# Reading a Helical Surface: A Nanobody Against a NIPSNAP Domain-Containing Protein

How does a small antibody domain hold a surface that is acidic at one end, greasy in the middle and basic at the other? That is the problem posed by the target, a NIPSNAP domain-containing protein from Bacillaceae. Its helices offer carboxylates that want hydrogen bonds or positive charge, hydrophobic side chains that want to be shielded from water, and a lysine that wants an acid. The binder is a nanobody, which meets the target mainly through three loops, CDR1, CDR2 and CDR3.

Structures and outcomes alike are computed here; nobody has measured them.

Target sequence: MVIYRVKTYKISEKNLELFNEFFIQYLFPNQIKNGSSLIGRWVNSSKNKVTAIWAYENYNHYEEIERKIRQTKMHKEAKKRKKELPKLFISSSQEFWEMTGDYKEKERNSSETVDI

Starting nanobody: QVQLQESGGGLVQAGGSLRLSCAASGSTSLIFNKGWYRQAPGKEREFVAGINVIDNTEYADSVKGRFTISRDNAKNTVYLQMNSLKPEDTAVYYCAVGFRWLGNRVATRASEYDYWGQGTQVTVSS

Co-folded model of the target and the binder:
Amino acid sequence: MVIYRVKTYKISEKNLELFNEFFIQYLFPNQIKNGSSLIGRWVNSSKNKVTAIWAYENYNHYEEIERKIRQTKMHKEAKKRKKELPKLFISSSQEFWEMTGDYKEKERNSSETVDI
Amino acid sequence: QVQLQESGGGLVQAGGSLRLSCAASGSTSLIFNKGWYRQAPGKEREFVAGINVIDNTEYADSVKGRFTISRDNAKNTVYLQMNSLKPEDTAVYYCAVGFRWLGNRVATRASEYDYWGQGTQVTVSS
């Protein structure tokens, strides 16, 4: 069953742009190259929280990806770069969620015909 | 807004090498694609090389094996190493950046780039 990792960061608004840059340059590429799927990444209206949601086939899939990421050169580079930057976030938390149902509408193709 | 400044152009003899640099400044937090284009007198601007945030690269056929694109995240800089230069490589070289994630595909169309540099002249003499 597909699971969703909900990762939330508490931030200071002044660091939002720098945090977004660090994510795109060091975190996002490593996740994508190792098989993670990003559902989305959002900031709240007060600009003091950032939440990212990732989808995995199951919990073991998540653990395997995280193991691969920790072994990468990019992970080591990210840790080194992070030490050179101001503190990007105050705290973080994560939870693993499941869908309660399939709520997406089917995408309609222009050539689709309905059977009668 | 993003400002792009190319450097490293100049005059070089055929067979020589140059390294172009492009430093990005301003609102650079959402750059997913970086690329190099060139324009010779009387010709249209053409794609030379591109790189995305996952380090996939694309090259024009005319430069494959001779040119290498690379990047330095800490400096917000993209490079073009140009080896085995030919007179046909003579052009103004422009760097460009794109703000859209295109999946694994590298941006190769000019419409996929949002900001462009002023260009640097490369002249390859016989």

Residues are numbered sequentially along each chain, not by an antibody scheme. In the starting model, the nanobody's Thr28 and Ser29 (CDR1) meet the target's Glu21, while its Leu30 and Phe32 pack on the target's Ile24. Val53 and Ile54 (CDR2) cover the target's Pro29, and Trp101 (CDR3) lies on its Phe28. Asn73 and Asn76, from the framework, add hydrogen bonds. Each trial changes the template, meaning the best design so far.

## The edges: Ile32, Glu17 and Lys33 of the target

Problem: The binder's Asn104, in CDR3, only grazes the target's Ile32. What happens if p.Asn104Gly removes the side chain altogether?

Solution: The mutation outperforms the template in silico and is carried forward. Gly104 makes no lasting contact with the target. Perhaps little is lost because a polar amide has little to offer a greasy isoleucine.

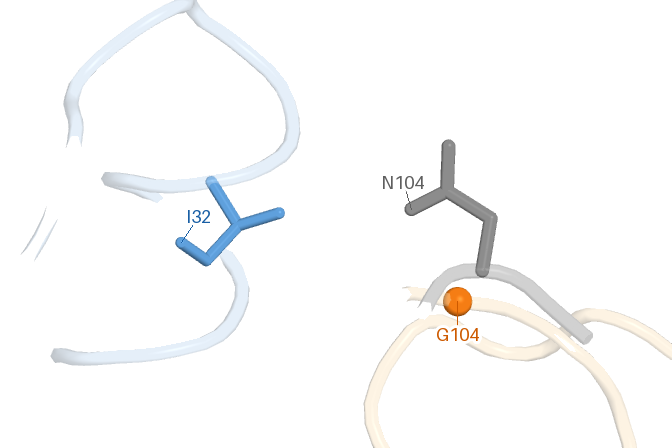
Close-up of p.Asn104Gly near the target's Ile32, with the old side chain in gray, the new one in orange and the target's residue in blue. Throughout, dashed lines are the polar contacts of just the one model drawn; a bond that most other predictions lack is treated as absent in the text.

Problem: Ser27 in CDR1 lies lightly against the target's Glu17, and Asp55 in CDR2 lightly against its Lys33. What do p.Ser27Asp + p.Asp55Glu do?

Solution: Together they are predicted to be neutral, and the template stays. Asp27 brings a negative charge close to Glu17, which probably offers no attraction, and Glu55 finds no stable partner. Elsewhere the binder's Arg71 gains a hydrogen bond to the target's Gln25 and Trp101 packs on Ile32, but Thr28 loses its bond to Glu21 and Asn76 its bond to Gln25.

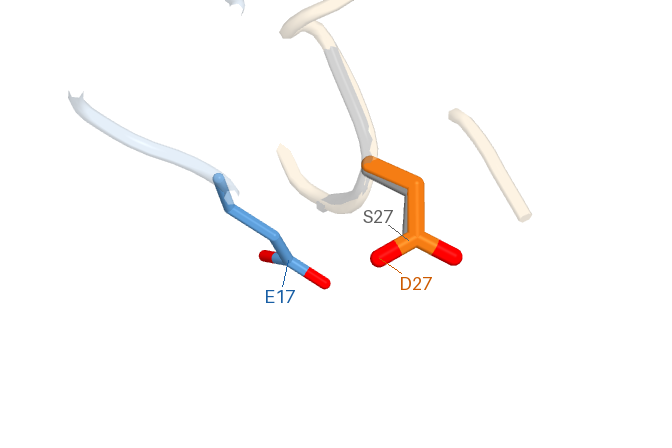
Close-up of p.Ser27Asp beside the target's Glu17.

Problem: Trp101 in CDR3 packs on the target's Phe28. Can a smaller, non-aromatic side chain do that job? The trial is p.Ser27Asn + p.Trp101Ile.

Solution: Predicted binding is far weaker, and the template is unchanged. The model no longer places the binder dependably, so the new contacts cannot be read. Losing a broad aromatic surface against Phe28 is a plausible cause, but Asn27 arrives at the same time and the trial cannot separate them.

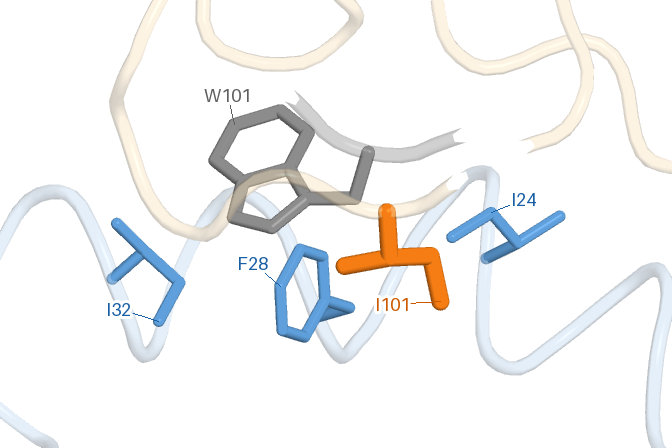
Close-up of p.Trp101Ile with the target's Ile24, Phe28 and Ile32.

Problem: Does a longer acid at position 55 reach the target's Lys33 when CDR3 changes too? The trial is p.Asp55Glu + p.Ala110Pro.

Solution: Predicted affinity increases, and both mutations join the template. Glu55 now forms a salt bridge with Lys33, where Asp55 made only slight contact. Opposite charges suit each other, though the same glutamate found no partner in the earlier trial, so the bridge is not assured. Position 110 touches nothing before or after. The backbone of Asn73 also gains a hydrogen bond to the target's Gln25, and Ala74 packs on its Arg81. The credit belongs to the pair.

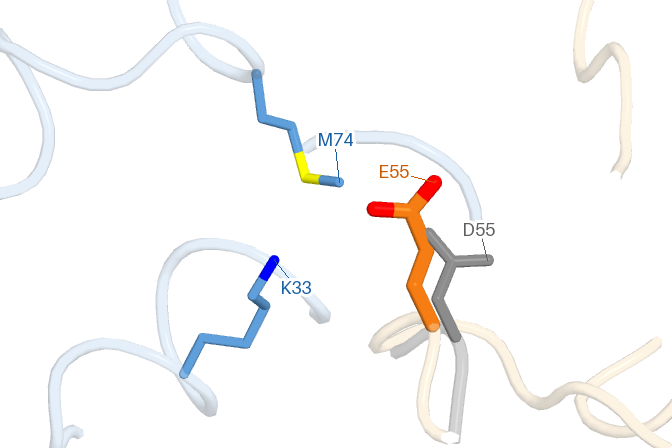
Close-up of p.Asp55Glu with the target's Lys33 and Met74.

## The tip of CDR1: Glu21 and Ile24 of the target

Problem: Ser29 packs on the target's Glu21, and Leu30 by now only brushes its Ile24. How much side chain does this tip need? The trial is p.Ser29Ala + p.Leu30Gly.

Solution: The pair is predicted to be beneficial, and the template takes both. Ala29 still packs on Glu21, and Gly30 still lies lightly by Ile24. The tip apparently needs neither the serine's hydroxyl nor the leucine's bulk. The gain comes even though the salt bridge between Glu55 and Lys33 disappears from the model.

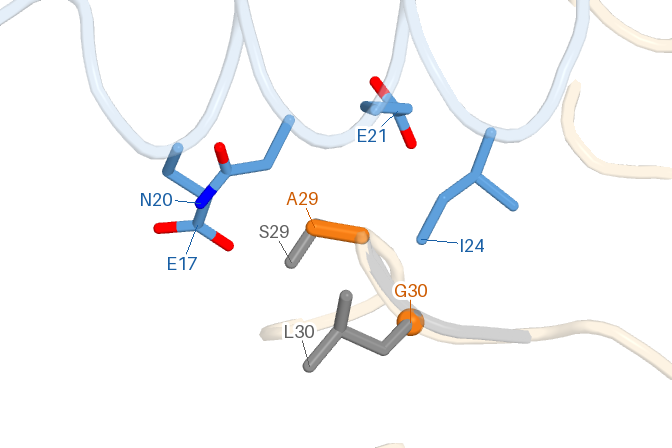
Close-up of p.Ser29Ala + p.Leu30Gly with the target's Glu17, Asn20, Glu21 and Ile24.

Problem: If small residues sit here, could a large aromatic one find more to hold? The trial is p.Ala29Phe + p.Gly30Ser.

Solution: The pair underperforms badly in silico, and the template stands. Phe29 has no stable contact where Ala29 packed on Glu21, and Thr28 loses its hydrogen bond to that same glutamate. Ser30 does pack on Ile24, without rescuing the design. Phenylalanine is probably too bulky for the place alanine occupies, though Ser30 may share the blame.

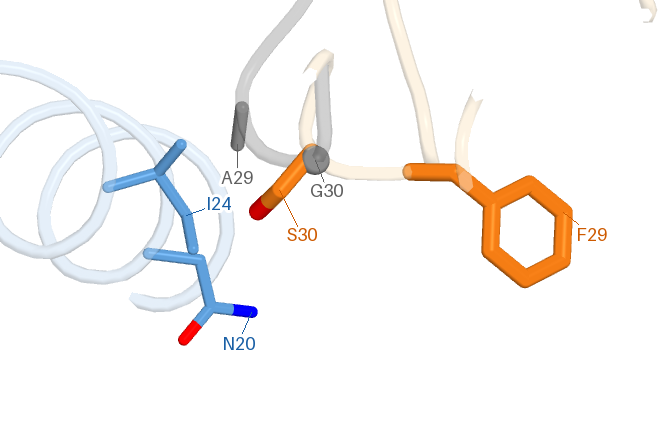
Close-up of p.Ala29Phe + p.Gly30Ser near the target's Asn20 and Ile24, with the old binder laid onto the new pose.

## The greasy centre: Ile24, Phe28, Pro29 and Ile32 of the target

Problem: Phe32 in CDR1 packs on the target's Ile24 and Phe28; Ile54 in CDR2 packs on Pro29, Ile32 and Lys33. Would larger aromatics cover more? The trial is p.Phe32Trp + p.Ile54Phe.

Solution: Predicted affinity decreases sharply, and neither mutation is kept. Yet Trp32 keeps both of its partners, and Phe54 packs on Phe28, Pro29 and Ile32 while its backbone hydrogen-bonds to Lys33. The one listed loss is Val53's packing on Phe28. The contacts alone do not account for so large a drop; crowding from the added bulk is a possible reason.

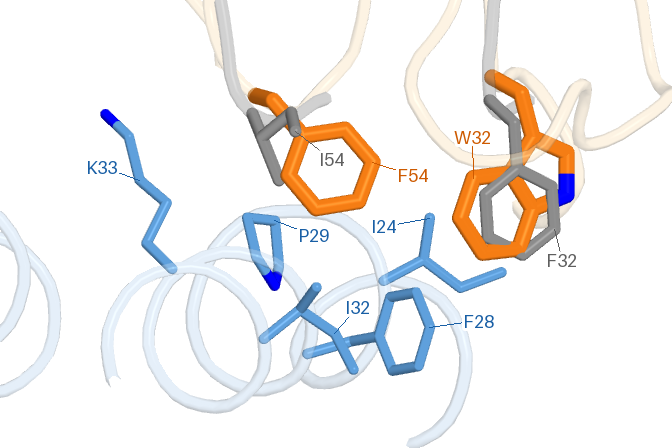
Close-up of p.Phe32Trp + p.Ile54Phe with the target's Ile24, Phe28, Pro29, Ile32 and Lys33.

Problem: What if position 54 shrinks instead, while position 30 grows? The trial is p.Gly30Leu + p.Ile54Ala.

Solution: The pair is predicted to be strongly deleterious, and the template remains. The model finds no reliable pose. Alanine probably covers too little of the surface formed by Pro29 and Ile32, but Leu30 changes at the same moment, so the fault cannot be assigned.

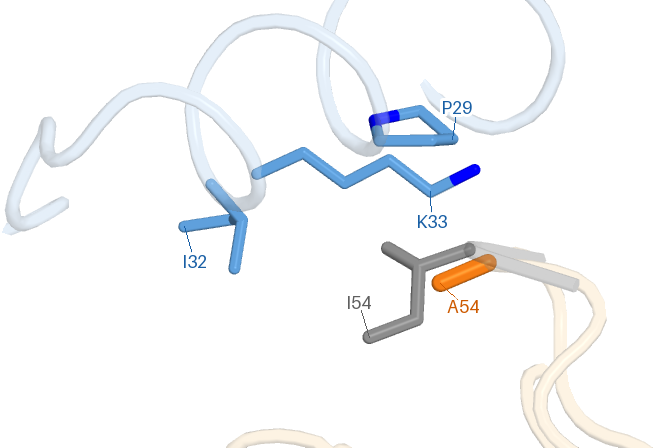
Close-up of p.Ile54Ala with the target's Pro29, Ile32 and Lys33.

Problem: Gly30 barely meets the target's Ile24. Can a polar ring do more there? The trial is p.Gly30His, alone.

Solution: It is predicted to be neutral, so the template does not change. His30 touches Ile24 as lightly as glycine did, perhaps because a polar ring is a poor match for a greasy side chain. Ala29 gains packing on the target's Asn20, with no visible benefit.

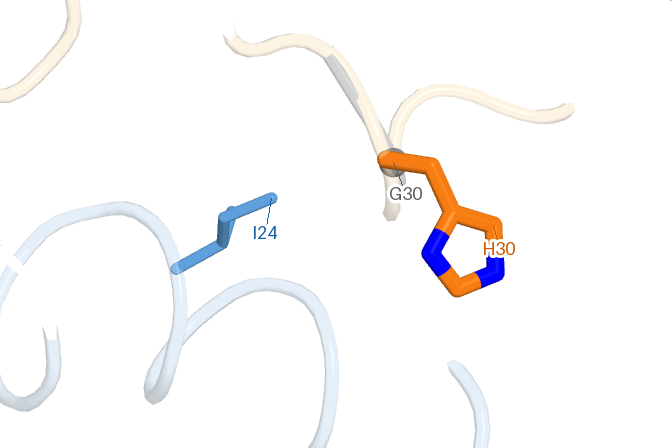
Close-up of p.Gly30His near the target's Ile24.

Problem: How much of the interface depends on the ring of Phe32? The trial p.Phe32Ala removes it and changes nothing else.

Solution: Predicted binding is far weaker, and the template keeps its phenylalanine. The binder loses its dependable placement on the target. Here the effect is isolated: alanine has no ring to cover Ile24 and Phe28, which likely explains the loss.

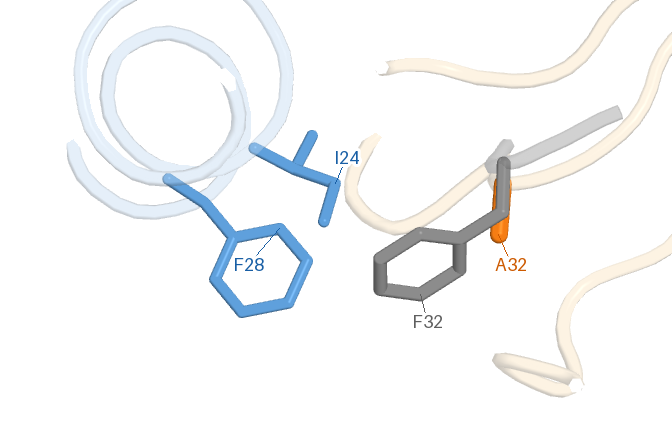
Close-up of p.Phe32Ala with the target's Ile24 and Phe28.

Problem: What does a charge do in the same place? The trial is p.Ile31Val + p.Phe32Asp, where Ile31 is a light neighbor of the target's Ile24.

Solution: The pair underperforms by a wide margin in silico, and the template holds. Again no trustworthy pose emerges. A charged aspartate is a poor partner for Ile24 and Phe28, which is the likelier cause, although Val31 has not been tested separately.

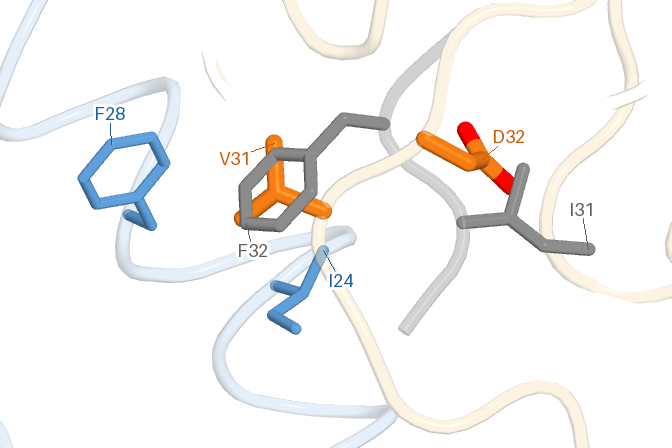
Close-up of p.Ile31Val + p.Phe32Asp near the target's Ile24 and Phe28, with the variant laid onto the earlier design's pose.

## Away from the centre: the start of CDR1 and the far side of CDR3

Problem: Gly26 just reaches the target's Glu17. Does a hydroxyl there help? The trial is p.Gly26Ser.

Solution: It is predicted to be deleterious, and glycine stays in the template. The contacts hardly suggest this: Ser26 loses the light touch, but Ser27 now packs on Glu17 and hydrogen-bonds to it, and the backbone of Thr28 bonds to Glu21. One possibility is that the loop does better with glycine's freedom, but the contacts do not show it.

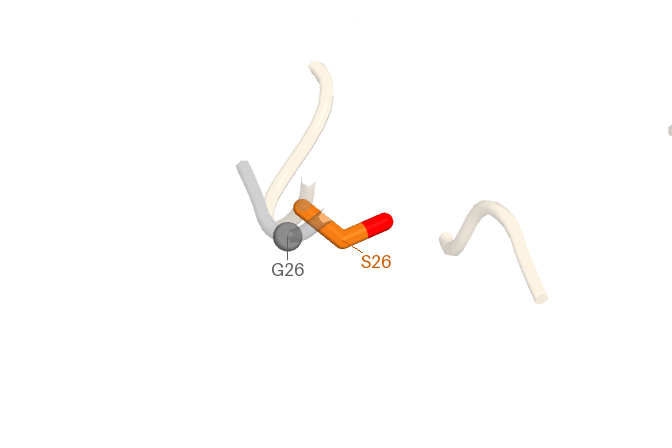
Close-up of p.Gly26Ser, where no target residue is close enough to be drawn.

Problem: Can residues that never meet the target matter? The trial is p.Thr108Val + p.Ser111Glu, both in CDR3.

Solution: The pair outperforms the template in silico and becomes part of it. Neither new side chain reaches the target. The only listed gain is Ala29 packing on Asn20, and that same contact brought no benefit with His30. The contacts leave the improvement unexplained.

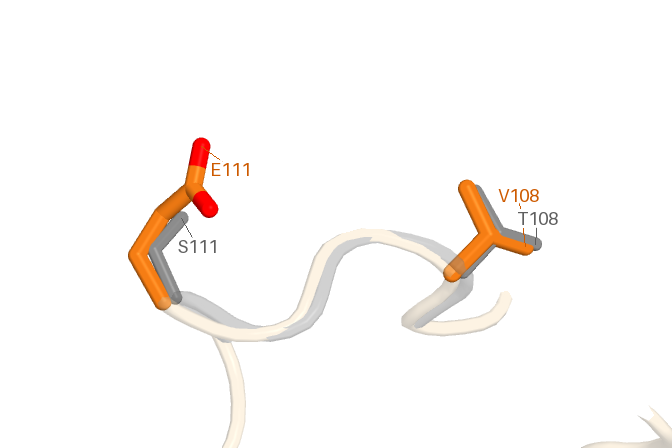
Close-up of p.Thr108Val + p.Ser111Glu, where no target residue is close enough to be drawn.

## The tip of CDR1 revisited, with its neighbors in CDR2

Problem: Does the tip tolerate an acid, and position 54 a slightly smaller greasy residue? The trial is p.Gly30Asp + p.Ile54Val.

Solution: Predicted affinity falls steeply, and the template is kept. Val54 holds all three of Ile54's partners, and Asp30 packs on Ile24, a poor match for a charged group. Hydrogen bonds to Gln25 are reshuffled: Ile31's backbone and Arg71 gain them, while Asn73's backbone and Asn76 lose them. Ala29 also leaves Asn20. The two mutations cannot be judged separately.

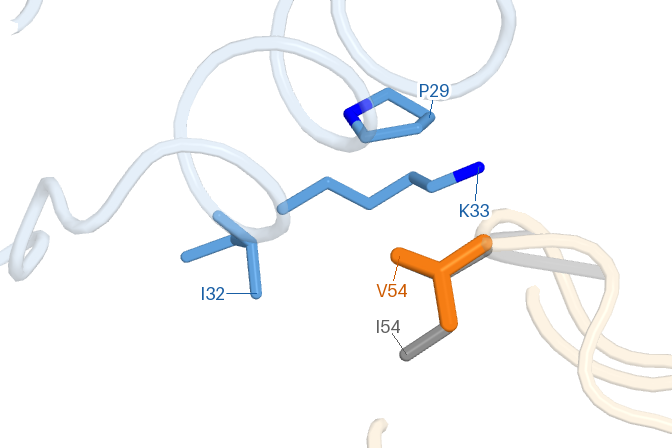
Close-up of p.Ile54Val with the target's Pro29, Ile32 and Lys33.

Problem: Is the original tip, serine then leucine, acceptable in the present template? The trial is p.Ala29Ser + p.Gly30Leu.

Solution: The pair is predicted to be strongly deleterious, and the small tip remains. Leu30 packs on Ile24, but Ser29 keeps only Glu21 of Ala29's three partners, losing Glu17 and Asn20. Hydrogen bonds from Thr28 to Glu21 and from Asn73's backbone to Gln25 vanish as well. Leucine's bulk may disturb its surroundings more than its packing repays.

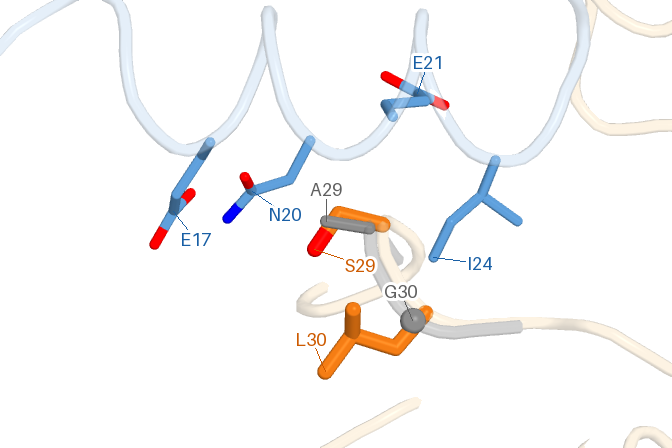
Close-up of p.Ala29Ser + p.Gly30Leu with the target's Glu17, Asn20, Glu21 and Ile24.

Problem: Tryptophan at position 32 has appeared only in company. What does p.Phe32Trp do alone?

Solution: Predicted binding is far weaker, and phenylalanine stays. Trp32 still packs on Ile24 and Phe28, but Asn73's backbone and Asn76 lose hydrogen bonds to Gln25, and Ala74 leaves Arg81. The larger ring plausibly upsets the fit around it.

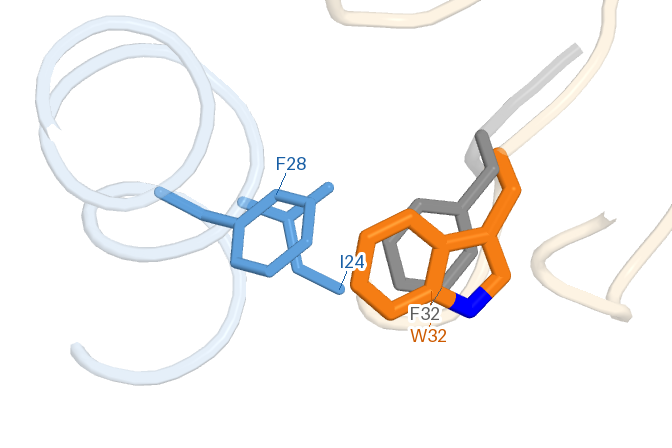
Close-up of p.Phe32Trp with the target's Ile24 and Phe28.

Problem: Can big aromatics work at the tip if position 28 changes too? The trial is p.Thr28Tyr + p.Gly30Trp.

Solution: The pair greatly underperforms in silico, and the template is untouched. Tyr28 loses the hydrogen bond to Glu21, and Trp30 makes only light contact with Asn20 and Ile24. Ser27 gains a bond to Glu17, but Ala29 leaves that residue and Asn73 loses its packing and its backbone bond on Gln25. Excess size is again a reasonable suspect.

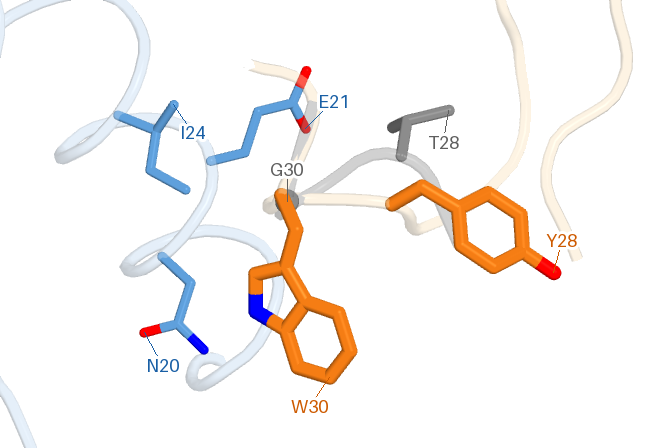
Close-up of p.Thr28Tyr + p.Gly30Trp with the target's Asn20, Glu21 and Ile24.

Problem: Does position 28 need its hydroxyl, and position 55 its longer acid? The trial is p.Thr28Ile + p.Glu55Asp.

Solution: Predicted affinity decreases, and the template stays. Ile28 packs on Glu21 but, being greasy, cannot hydrogen-bond to it. Asp55 touches Lys33 as lightly as Glu55 did. Asn73's backbone bond to Gln25 and Ala74's packing on Arg81 also go, and the shares of the two mutations remain unknown.

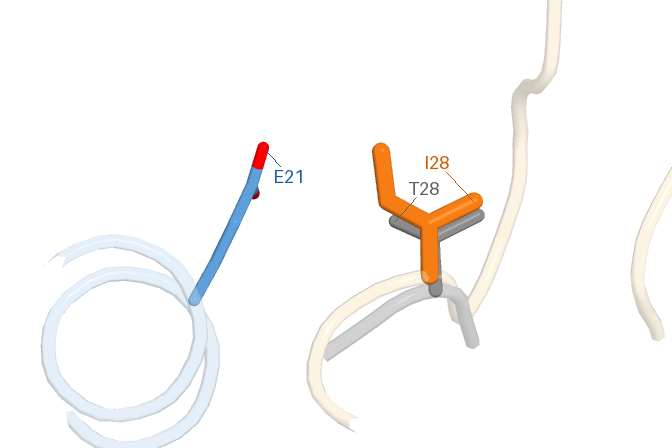
Close-up of p.Thr28Ile with the target's Glu21.

## The finished interface

The best design is the template that came out of the Val108 and Glu111 trial. It differs from the start by p.Ser29Ala, p.Leu30Gly, p.Asp55Glu, p.Asn104Gly, p.Thr108Val, p.Ala110Pro and p.Ser111Glu. Its predicted binding is far stronger than the starting design's, and the model places it with confidence.

Final nanobody: QVQLQESGGGLVQAGGSLRLSCAASGSTAGIFNKGWYRQAPGKEREFVAGINVIENTEYADSVKGRFTISRDNAKNTVYLQMNSLKPEDTAVYYCAVGFRWLGGRVAVRPEEYDYWGQGTQVTVSS

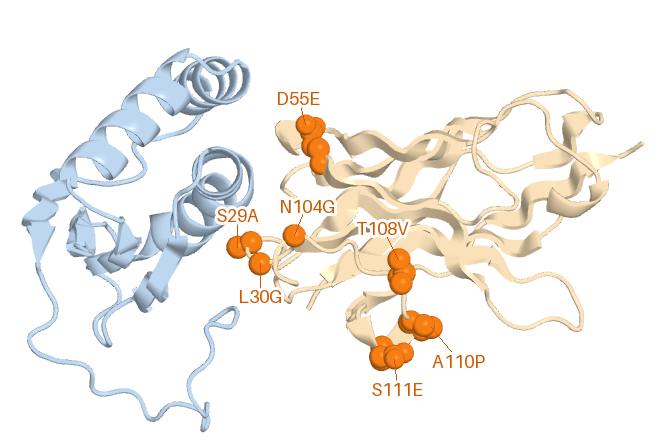
The whole final complex, with the target in pale blue, the binder in pale orange and the side chains that differ from the start as orange spheres.

## What this target wants from a binder

The predictions favor a greasy centre of precise size. Position 32 wants phenylalanine against the target's Ile24 and Phe28: alanine and tryptophan each fail alone, and aspartate fails alongside Val31. Position 54 seems to want isoleucine over Pro29, Ile32 and Lys33, though phenylalanine, alanine and valine were all tried with a partner mutation. Trp101 on Phe28 looks worth keeping, with the same caution.

At the tip of CDR1, the predictions favor alanine at 29 and glycine at 30. Histidine at 30 is tolerated, while the trials with bulkier or charged residues there do badly, always in pairs. Next to the tip, threonine at 28 suits the acidic Glu21 through its hydrogen bond, and glycine is preferred at 26. An added acid near Glu17 brings no gain.

An acid at position 55 suits Lys33, but its best length is unsettled, since the salt bridge comes and goes. Asn73 and Asn76 supply hydrogen bonds to Gln25 and Glu21, and Val53 packs on Phe28 and Pro29; none of these three was mutated, so they are best left alone. In CDR3, glycine at 104 helps by itself, while the changes at 108, 110 and 111 belong to improvements that contacts do not explain. The broader lesson is that a longer list of contacts does not guarantee stronger predicted binding: here, fit counts for more than bulk.